The target is a bacterial PilZ domain-containing protein. The site was a patch of β-strands and neighbouring loops, with a tryptophan and several arginines on its surface.

Target sequence: MLAPNHAARAMNAERLSSSERTSRQAERSYVQIGVRVRRPGETWFNSRVMDLSLTGFRLQSFMKLTVGGDLWVMLPGFEGRRARVLWTRAHESGCAFERPLHPAILDHLVRLHGKRSA

Starting nanobody (VHH): EVQLVESGGGLVQPGGSLRLSCAASGRTSSIFLMAWYRQAPGKGRELVAGIQSEGGTFYADSVKGRFTISRDNAKNTLYLQMNSLRPEDTAVYYCAAITPRDEFPLGGNPSDYDYWGQGTLVTVSS

Predicted structure:
Amino acid sequence: MLAPNHAARAMNAERLSSSERTSRQAERSYVQIGVRVRRPGETWFNSRVMDLSLTGFRLQSFMKLTVGGDLWVMLPGFEGRRARVLWTRAHESGCAFERPLHPAILDHLVRLHGKRSA
Amino acid sequence: EVQLVESGGGLVQPGGSLRLSCAASGRTSSIFLMAWYRQAPGKGRELVAGIQSEGGTFYADSVKGRFTISRDNAKNTLYLQMNSLRPEDTAVYYCAAITPRDEFPLGGNPSDYDYWGQGTLVTVSS
């Protein structure tokens, strides 16, 4: 095993600490939320949100989505809100909300629909 | 590792055009998604446009129809063609990239991106 040098260790430690606090808290609310989604001008289609943050979500849907496309998502208990498809792979997509969720909305949804431990 | 170096920023009059470049080097075949972000004075970084490795593109509403993102795979270079520039486009523009991991990013949060360039300043002013 190579011994870490001073600069690499400091850089890694600072990067991990900052990244861990920001990314894992922001990226990681593992959920299983039944949602409705639609493209503009179309009818609502049942789908599932698997990860949720203030700024976006990972969607599992049989609806065909195109990168760059607009999407409306109706989270349980809330009106539809606009999002943009940033990536797709198979039946999963990463989407960004047009406007970040209010933290109270995220807290509510995670409390009701959050993943079980282990 | 991936390194990103932006170029092409400068001073331009309203209505003008600029083309930004982002030269990628290192393990570039591992890049899943590249994007341009910008940061105006006193503001956070905002998503401008992005391109998935398989070719799909997306744009912020504020730049649709004026900006075009593209990639030259032979040169490992990402481009942002900016037309009809406005004073509100003034910002430091950053190139950013995501590589595949066990977990995919959720959305357009800057913390989702693994690599960033140092930025290139664009000033739109008379």
């Amino acid at each position: 095993m190579l011994a870490p040098n001073h600069a690499a260790r400091a850089m890694n430690a600072e990067r991990l600490s900052s990244s861990e606090r920001t990314s894992r808290q922001a990226e990681r609310s593992y959920v299983q939320i039944g949602v409705r989604v639609r493209r503009p001008g179309e009818t609502w289609f049942n789908s599932r949100v698997m990860d949720l943050s203030l700024t976006g979500f990972r969607l599992q849907s049989f609806m065909k989505l195109t990168v760059g496309g607009d999407l409306w998502v109706m989270l349980p208990g809330f009106e539809g809100r606009r999002a943009r498809v940033l990536w797709t792979r198979a039946h999963e997509s990463g989407c960004a909300f047009e406007r970040p969720l209010h933290p109270a909305i995220l807290d509510h949804l995670v409390r009701l629909h959050g993943k079980r431990s282990a | 590792e991936v390194q990103l170096v932006e170029s092409g920023g400068g001073l331009v009059q309203p209505g003008g055009s600029l083309r930004l470049s982002c030269a990628a080097s290192g393990r570039t075949s591992s890049i899943f998604l590249m994007a341009w972000y910008r940061q105006a004075p006193g503001k956070g970084r905002e998503l401008v446009a992005g391109i998935q490795s398989e070719g799909g593109t997306f744009y912020a509403d504020s730049v649709k129809g004026r900006f075009t993102i593209s990639r030259d795979n032979a040169k490992n270079t990402l481009y942002l063609q900016m037309n009809s520039l406005r004073p509100e486009d003034t910002a430091v523009y950053y190139c950013a990239a995501i590589t595949p991991r066990d977990e995919f990013p959720l959305g357009g949060n800057p913390s989702d991106y693994d690599y960033w360039g140092q930025g290139t300043l664009v000033t739109v002013s008379s």

All structures and affinity changes here are computed estimates of interface quality, with no experiment behind them. Numbering is sequential along each chain, without an antibody scheme.

At the start, binder Phe32, Leu33, Gln52 and Phe104 surrounded target Trp87, and binder Asp61 paired with target Arg82 and Arg84. Each variant was made from, and compared with, the incumbent, meaning the best design so far.

## Variant 1: Gln52Asn + Gly108Tyr

With Gln52Asn + Gly108Tyr, predicted affinity was much lower. In CDR2, Gln52 had rested on target Trp87 and hydrogen-bonded to the Thr88 backbone, while CDR3 Gly108 had grazed target Leu86 and Ala96. The variant could not be placed reliably. The shorter asparagine may have fallen out of reach, or tyrosine may have lacked room.

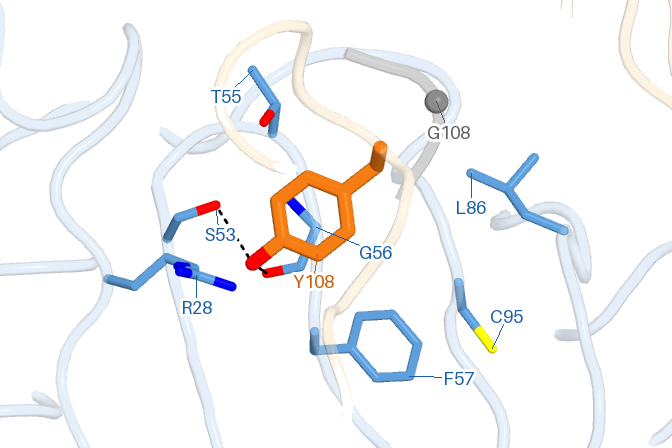
Gly108Tyr near target Thr55, Phe57 and Leu86, with the old side chain gray, the new one orange and target residues blue. The close-ups each come from a single predicted structure, whose polar contacts are dashed; the description keeps to bonds found in a majority of the models.

## Variant 2: Pro105Tyr + Asn109Tyr

Pro105Tyr + Asn109Tyr was expected to reduce affinity. In CDR3, the Pro105 backbone had hydrogen-bonded to target Trp87, and Asn109 had brushed target Ala26 and Thr55. No dependable binding mode emerged, and this pair alone could not show which aromatic ring was responsible.

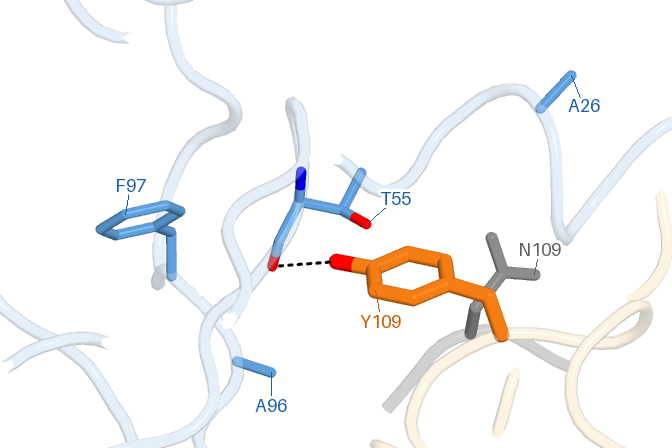
Asn109Tyr with target Ala26, Thr55, Ala96 and Phe97.

## Variant 3: Asp112Tyr

Asp112Tyr sharply lowered predicted affinity. CDR3 Asp112 had no persistent contact with the target, so lost contacts did not explain why the complex became uncertain. Perhaps the aspartate supported the loop's own shape.

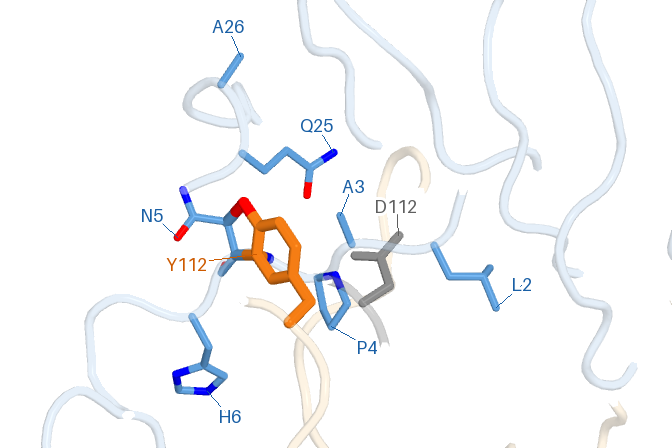
Asp112Tyr with target residues Leu2 to His6, Gln25 and Ala26.

## Variant 4: Gly56Leu

Predicted affinity fell steeply with Gly56Leu. Binder Gly56, in CDR2, had only skimmed target Val67, and leucine left the nanobody without a clear placement. Glycine fits tight spaces and adopts backbone angles that other residues resist; either property could have mattered.

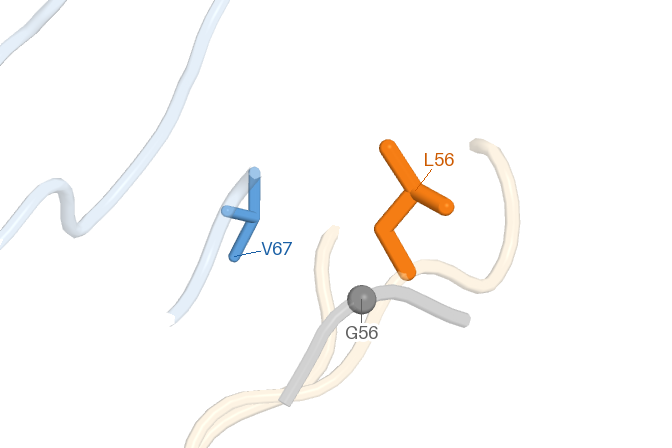
Binder Gly56Leu beside target Val67.

## Variant 5: Gly56Val

Gly56Val was likewise expected to reduce affinity greatly. The light touch on target Val67 again gave way to an unresolved complex. Since the smaller valine also fared badly, the position probably had little tolerance for branched hydrophobic side chains.

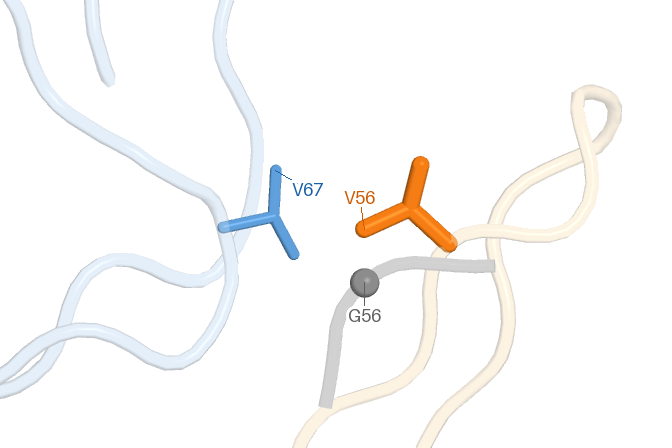
Binder Gly56Val beside target Val67.

## Variant 6: Pro105Tyr + Asn109Gln

Pro105Tyr + Asn109Gln left predicted affinity essentially unchanged, and the start remained the incumbent. Tyr105 lay against target Trp87 and Gln109 against target Thr55. As the nanobody shifted, its Phe104 traded target Trp87 and Arg89 for Tyr30, and its Asp61 lost the salt bridge to target Arg82. Variant 2 differed only at position 109, so alongside Tyr105, glutamine suited that spot better than tyrosine.

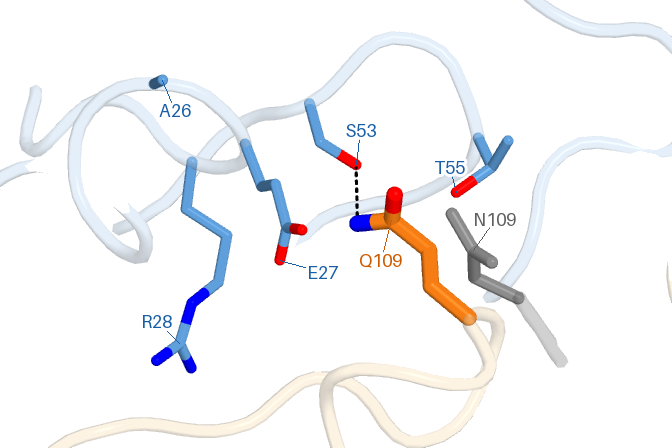
Asn109Gln with target Ala26, Arg28 and Thr55.

## Variant 7: Gly56Met + Phe58Leu

Gly56Met + Phe58Leu gave far lower predicted affinity. CDR2 Phe58 had covered target Arg84 and Leu86, and no trustworthy arrangement was found for the variant. Losing the flat ring may have hurt, but replacing binder Gly56 had already been enough for such a drop.

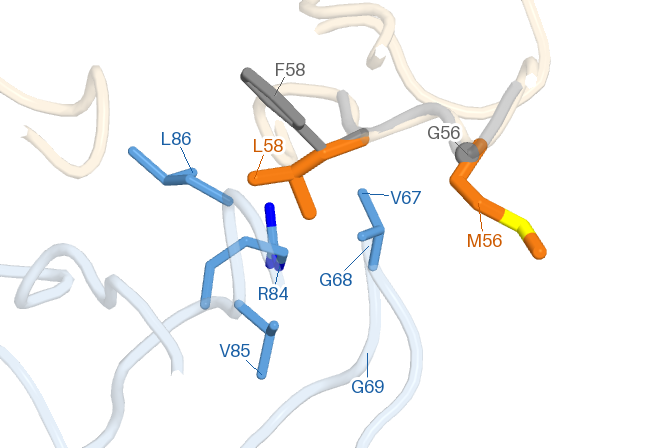
Gly56Met + Phe58Leu overlaid on the incumbent's pose, with target Val67, Arg84 and Leu86.

## Variant 8: Ser111Asp + Asp112Asn

A large loss of affinity was predicted for Ser111Asp + Asp112Asn. Neither CDR3 residue had consistently touched the target, and the variant's position was uncertain, so contacts offered no explanation. As in variant 3, removing Asp112 may have disturbed the loop.

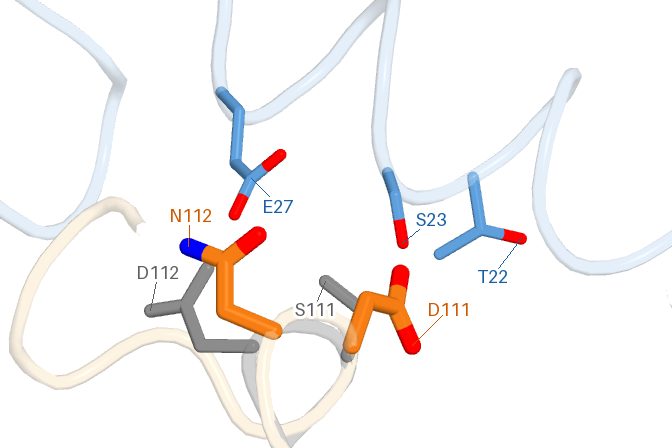
Ser111Asp + Asp112Asn overlaid on the incumbent's pose, with target Thr22, Ser23 and Glu27.

## Variant 9: Phe104Pro

Phe104Pro was expected to enhance affinity, and this variant became the incumbent. Proline kept phenylalanine's contacts with target Trp87 and Arg89 and added a backbone hydrogen bond to target Arg28. The nanobody moved, bringing its Glu103 against target Tyr30. Consecutive prolines at 104 and 105 plausibly stiffened CDR3 in a shape that suited the site.

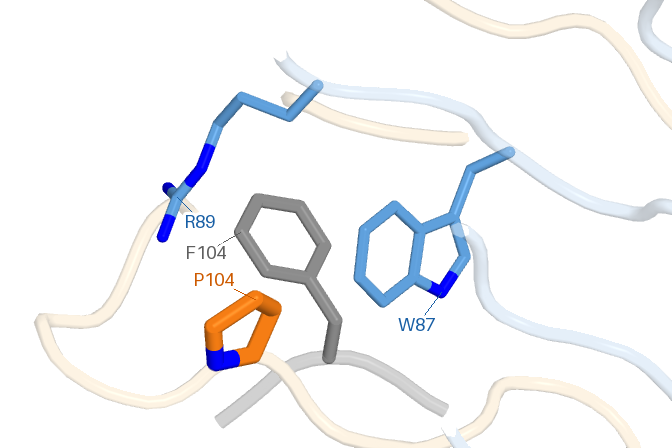
Phe104Pro with target Trp87 and Arg89.

## Variant 10: Tyr59Phe + Pro110Ile

Predicted affinity was higher with Tyr59Phe + Pro110Ile, and both were carried forward. CDR2 position 59 kept its backbone hydrogen bond to target Arg84, which needs no hydroxyl. In CDR3, Pro110 had made no lasting contact, whereas Ile110 met the hydrophobic target residues Leu16 and Ala26.

In the shifted complex, framework Arg45 also reached target Leu16, Glu20 and Gln25, although binder Pro105 lost its hydrogen bond to target Trp87. The contacts pointed toward isoleucine, but neither substitution was tested alone.

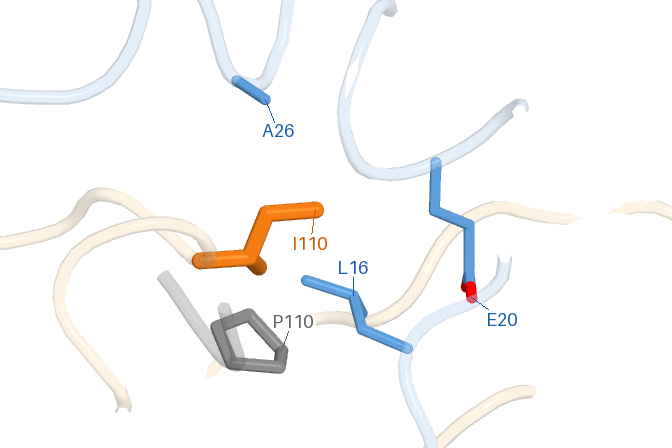
Pro110Ile with target Leu16, Glu20 and Ala26.

## Variant 11: Glu103Ala

Glu103Ala was expected to reduce affinity severely. CDR3 Glu103 had lain against target Arg28 and Tyr30, forming a salt bridge with the first and a hydrogen bond with the second. Alanine scarcely reached that arginine, and binder Arg45 lost its new contacts too. This single substitution suggested that a carboxylate was valuable on such an arginine-rich surface.

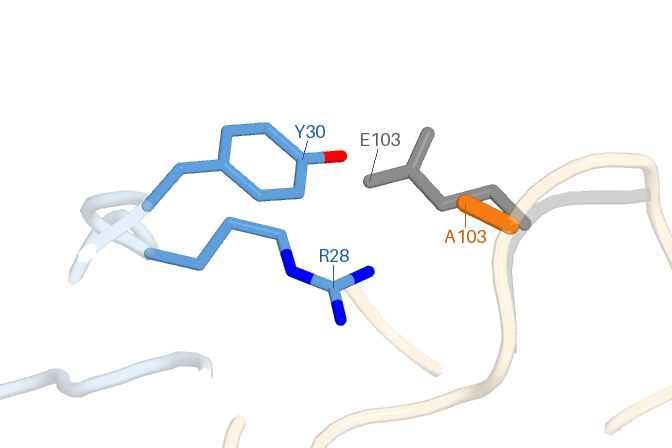
Glu103Ala with target Arg28 and Tyr30.

## Variant 12: Gln52Trp + Gly55Val

For Gln52Trp + Gly55Val, predicted affinity was much lower. Gln52 had touched target Val67 and Trp87 and hydrogen-bonded to the Thr88 backbone, while binder Gly55 just reached that valine. No credible complex remained to inspect, but the extra bulk may have crowded CDR2.

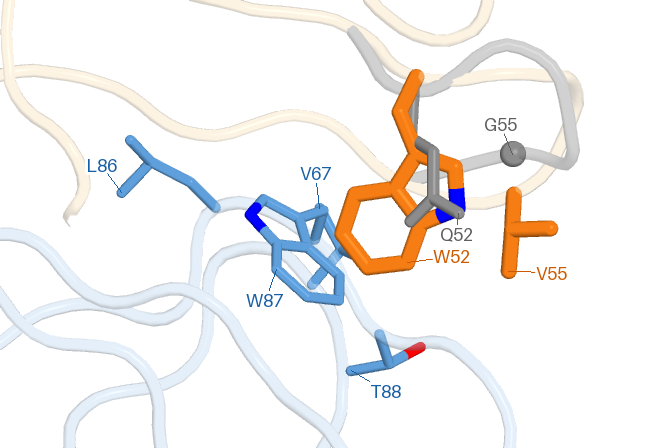
Gln52Trp + Gly55Val overlaid on the incumbent's pose, with target Val67, Trp87 and Thr88.

## Variant 13: Phe32Tyr + Leu106Val

Phe32Tyr + Leu106Val lowered predicted affinity. In CDR1, Tyr32 stayed on target Trp87 and added a hydrogen bond to the Thr88 backbone. In CDR3, Val106 gained a backbone hydrogen bond with target Arg58 but gave up leucine's contacts with target Leu52, Ser53 and Gly56. The nanobody shifted and its Leu33 left target Trp87, so the new bonds may not have repaid the lost packing.

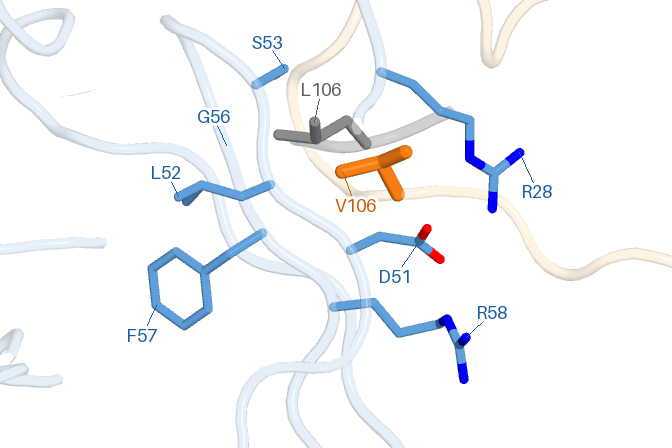
Leu106Val with target Arg28, Asp51, Phe57 and Arg58.

## Variant 14: Leu106Thr + Gly108Pro

Leu106Thr + Gly108Pro was expected to reduce affinity. Of leucine's broad packing, threonine kept only target Phe57, while adding a backbone hydrogen bond to target Trp87. Pro108 sat against target Thr55, Gly56, Leu86 and Ala96, but glycine's backbone hydrogen bond to Thr55 disappeared. Proline has no backbone NH, which might explain that loss, though the two substitutions' effects could not be separated.

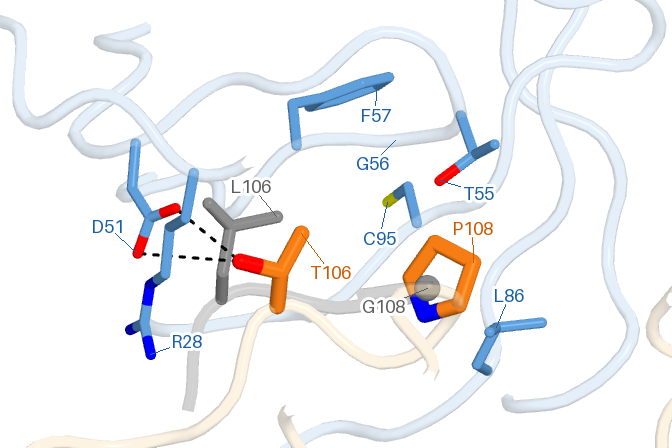
Leu106Thr + Gly108Pro with target Thr55, Gly56, Phe57 and Leu86.

## Variant 15: Thr99Leu + Leu106Ser

Thr99Leu + Leu106Ser raised predicted affinity, and both joined the incumbent. CDR3 position 99 had no stable target contact before or after. Ser106 retained leucine's contacts with target Gly56 and Phe57, reached Gly94, and hydrogen-bonded to the Cys95 backbone, while its own backbone bonded to target Trp87.

With the nanobody repositioned, its Arg101 and Asp102 gained backbone hydrogen bonds to target Arg89, and its Glu103 to target Arg28. A small hydroxyl side chain may have let CDR3 settle against the strands, although Leu99 could have helped indirectly. Binder Arg45 lost its contacts, which suggested they were dispensable.

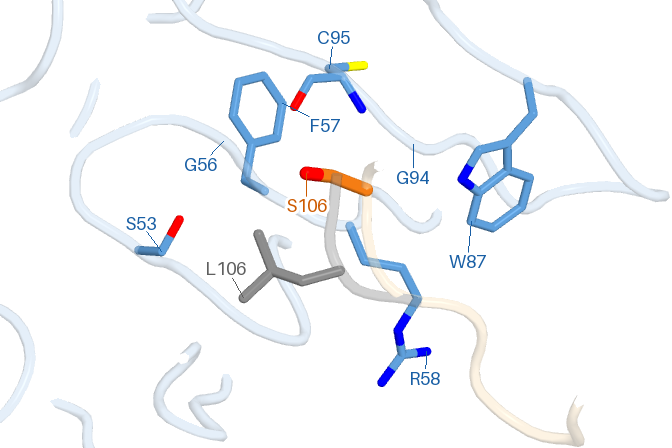
Leu106Ser with target Phe57, Trp87, Gly94 and Cys95.

## Variant 16: Pro104Ala + Pro105Leu

Predicted affinity dropped heavily with Pro104Ala + Pro105Leu. Leu105 preserved proline's contacts with target Arg28 and Trp87. Ala104 still touched target Trp87 but lost the Arg89 packing and the Arg28 hydrogen bond, and binder Glu103 lost a salt bridge to target Arg58. Removing both prolines probably loosened the loop.

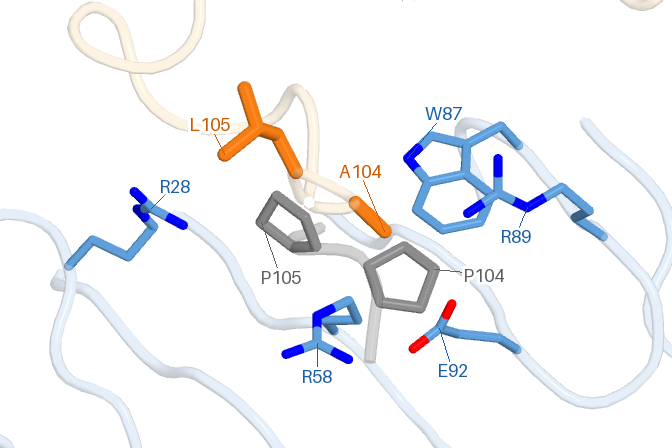
Pro104Ala + Pro105Leu with target Arg28, Arg58, Trp87 and Arg89.

## The best design and its interface

Variant 15 was the best overall, carrying Tyr59Phe + Thr99Leu + Phe104Pro + Leu106Ser + Pro110Ile. Its predicted affinity was much higher than the start's, and its interface was modelled with confidence.

Final sequence: EVQLVESGGGLVQPGGSLRLSCAASGRTSSIFLMAWYRQAPGKGRELVAGIQSEGGTFFADSVKGRFTISRDNAKNTLYLQMNSLRPEDTAVYYCAAILPRDEPPSGGNISDYDYWGQGTLVTVSS

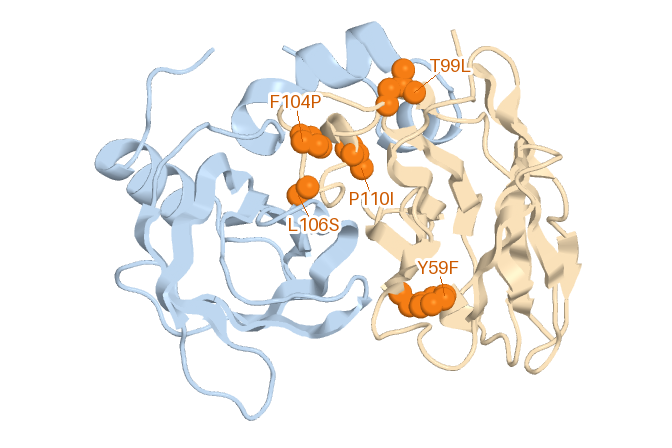
The final complex, with the target pale blue, the binder pale orange and side chains that differ from the start as orange spheres.

The predictions favored a binder that enclosed target Trp87 with nonpolar side chains at 32, 33 and 104, plus a glutamine at 52 that reached the target's Thr88 backbone. Aromatic Phe58 and acidic Asp61 of the binder engaged target Arg84 and its neighbours, though neither was tested alone.

In CDR3, they favored glutamate at 103 facing the target's arginines, prolines at 104 and 105, serine at 106 (tested only with Leu99) and glycine at 108. This stretch made many of its contacts through the backbone, so its shape seemed to matter more than side-chain bulk.

The predictions argued against replacing binder Gly56 with hydrophobic residues, removing the acids at 103 or 112, or dropping both prolines. Changes at 52, 55 or 108 and tyrosine at 109 also looked unfavorable, although that evidence came only from paired substitutions.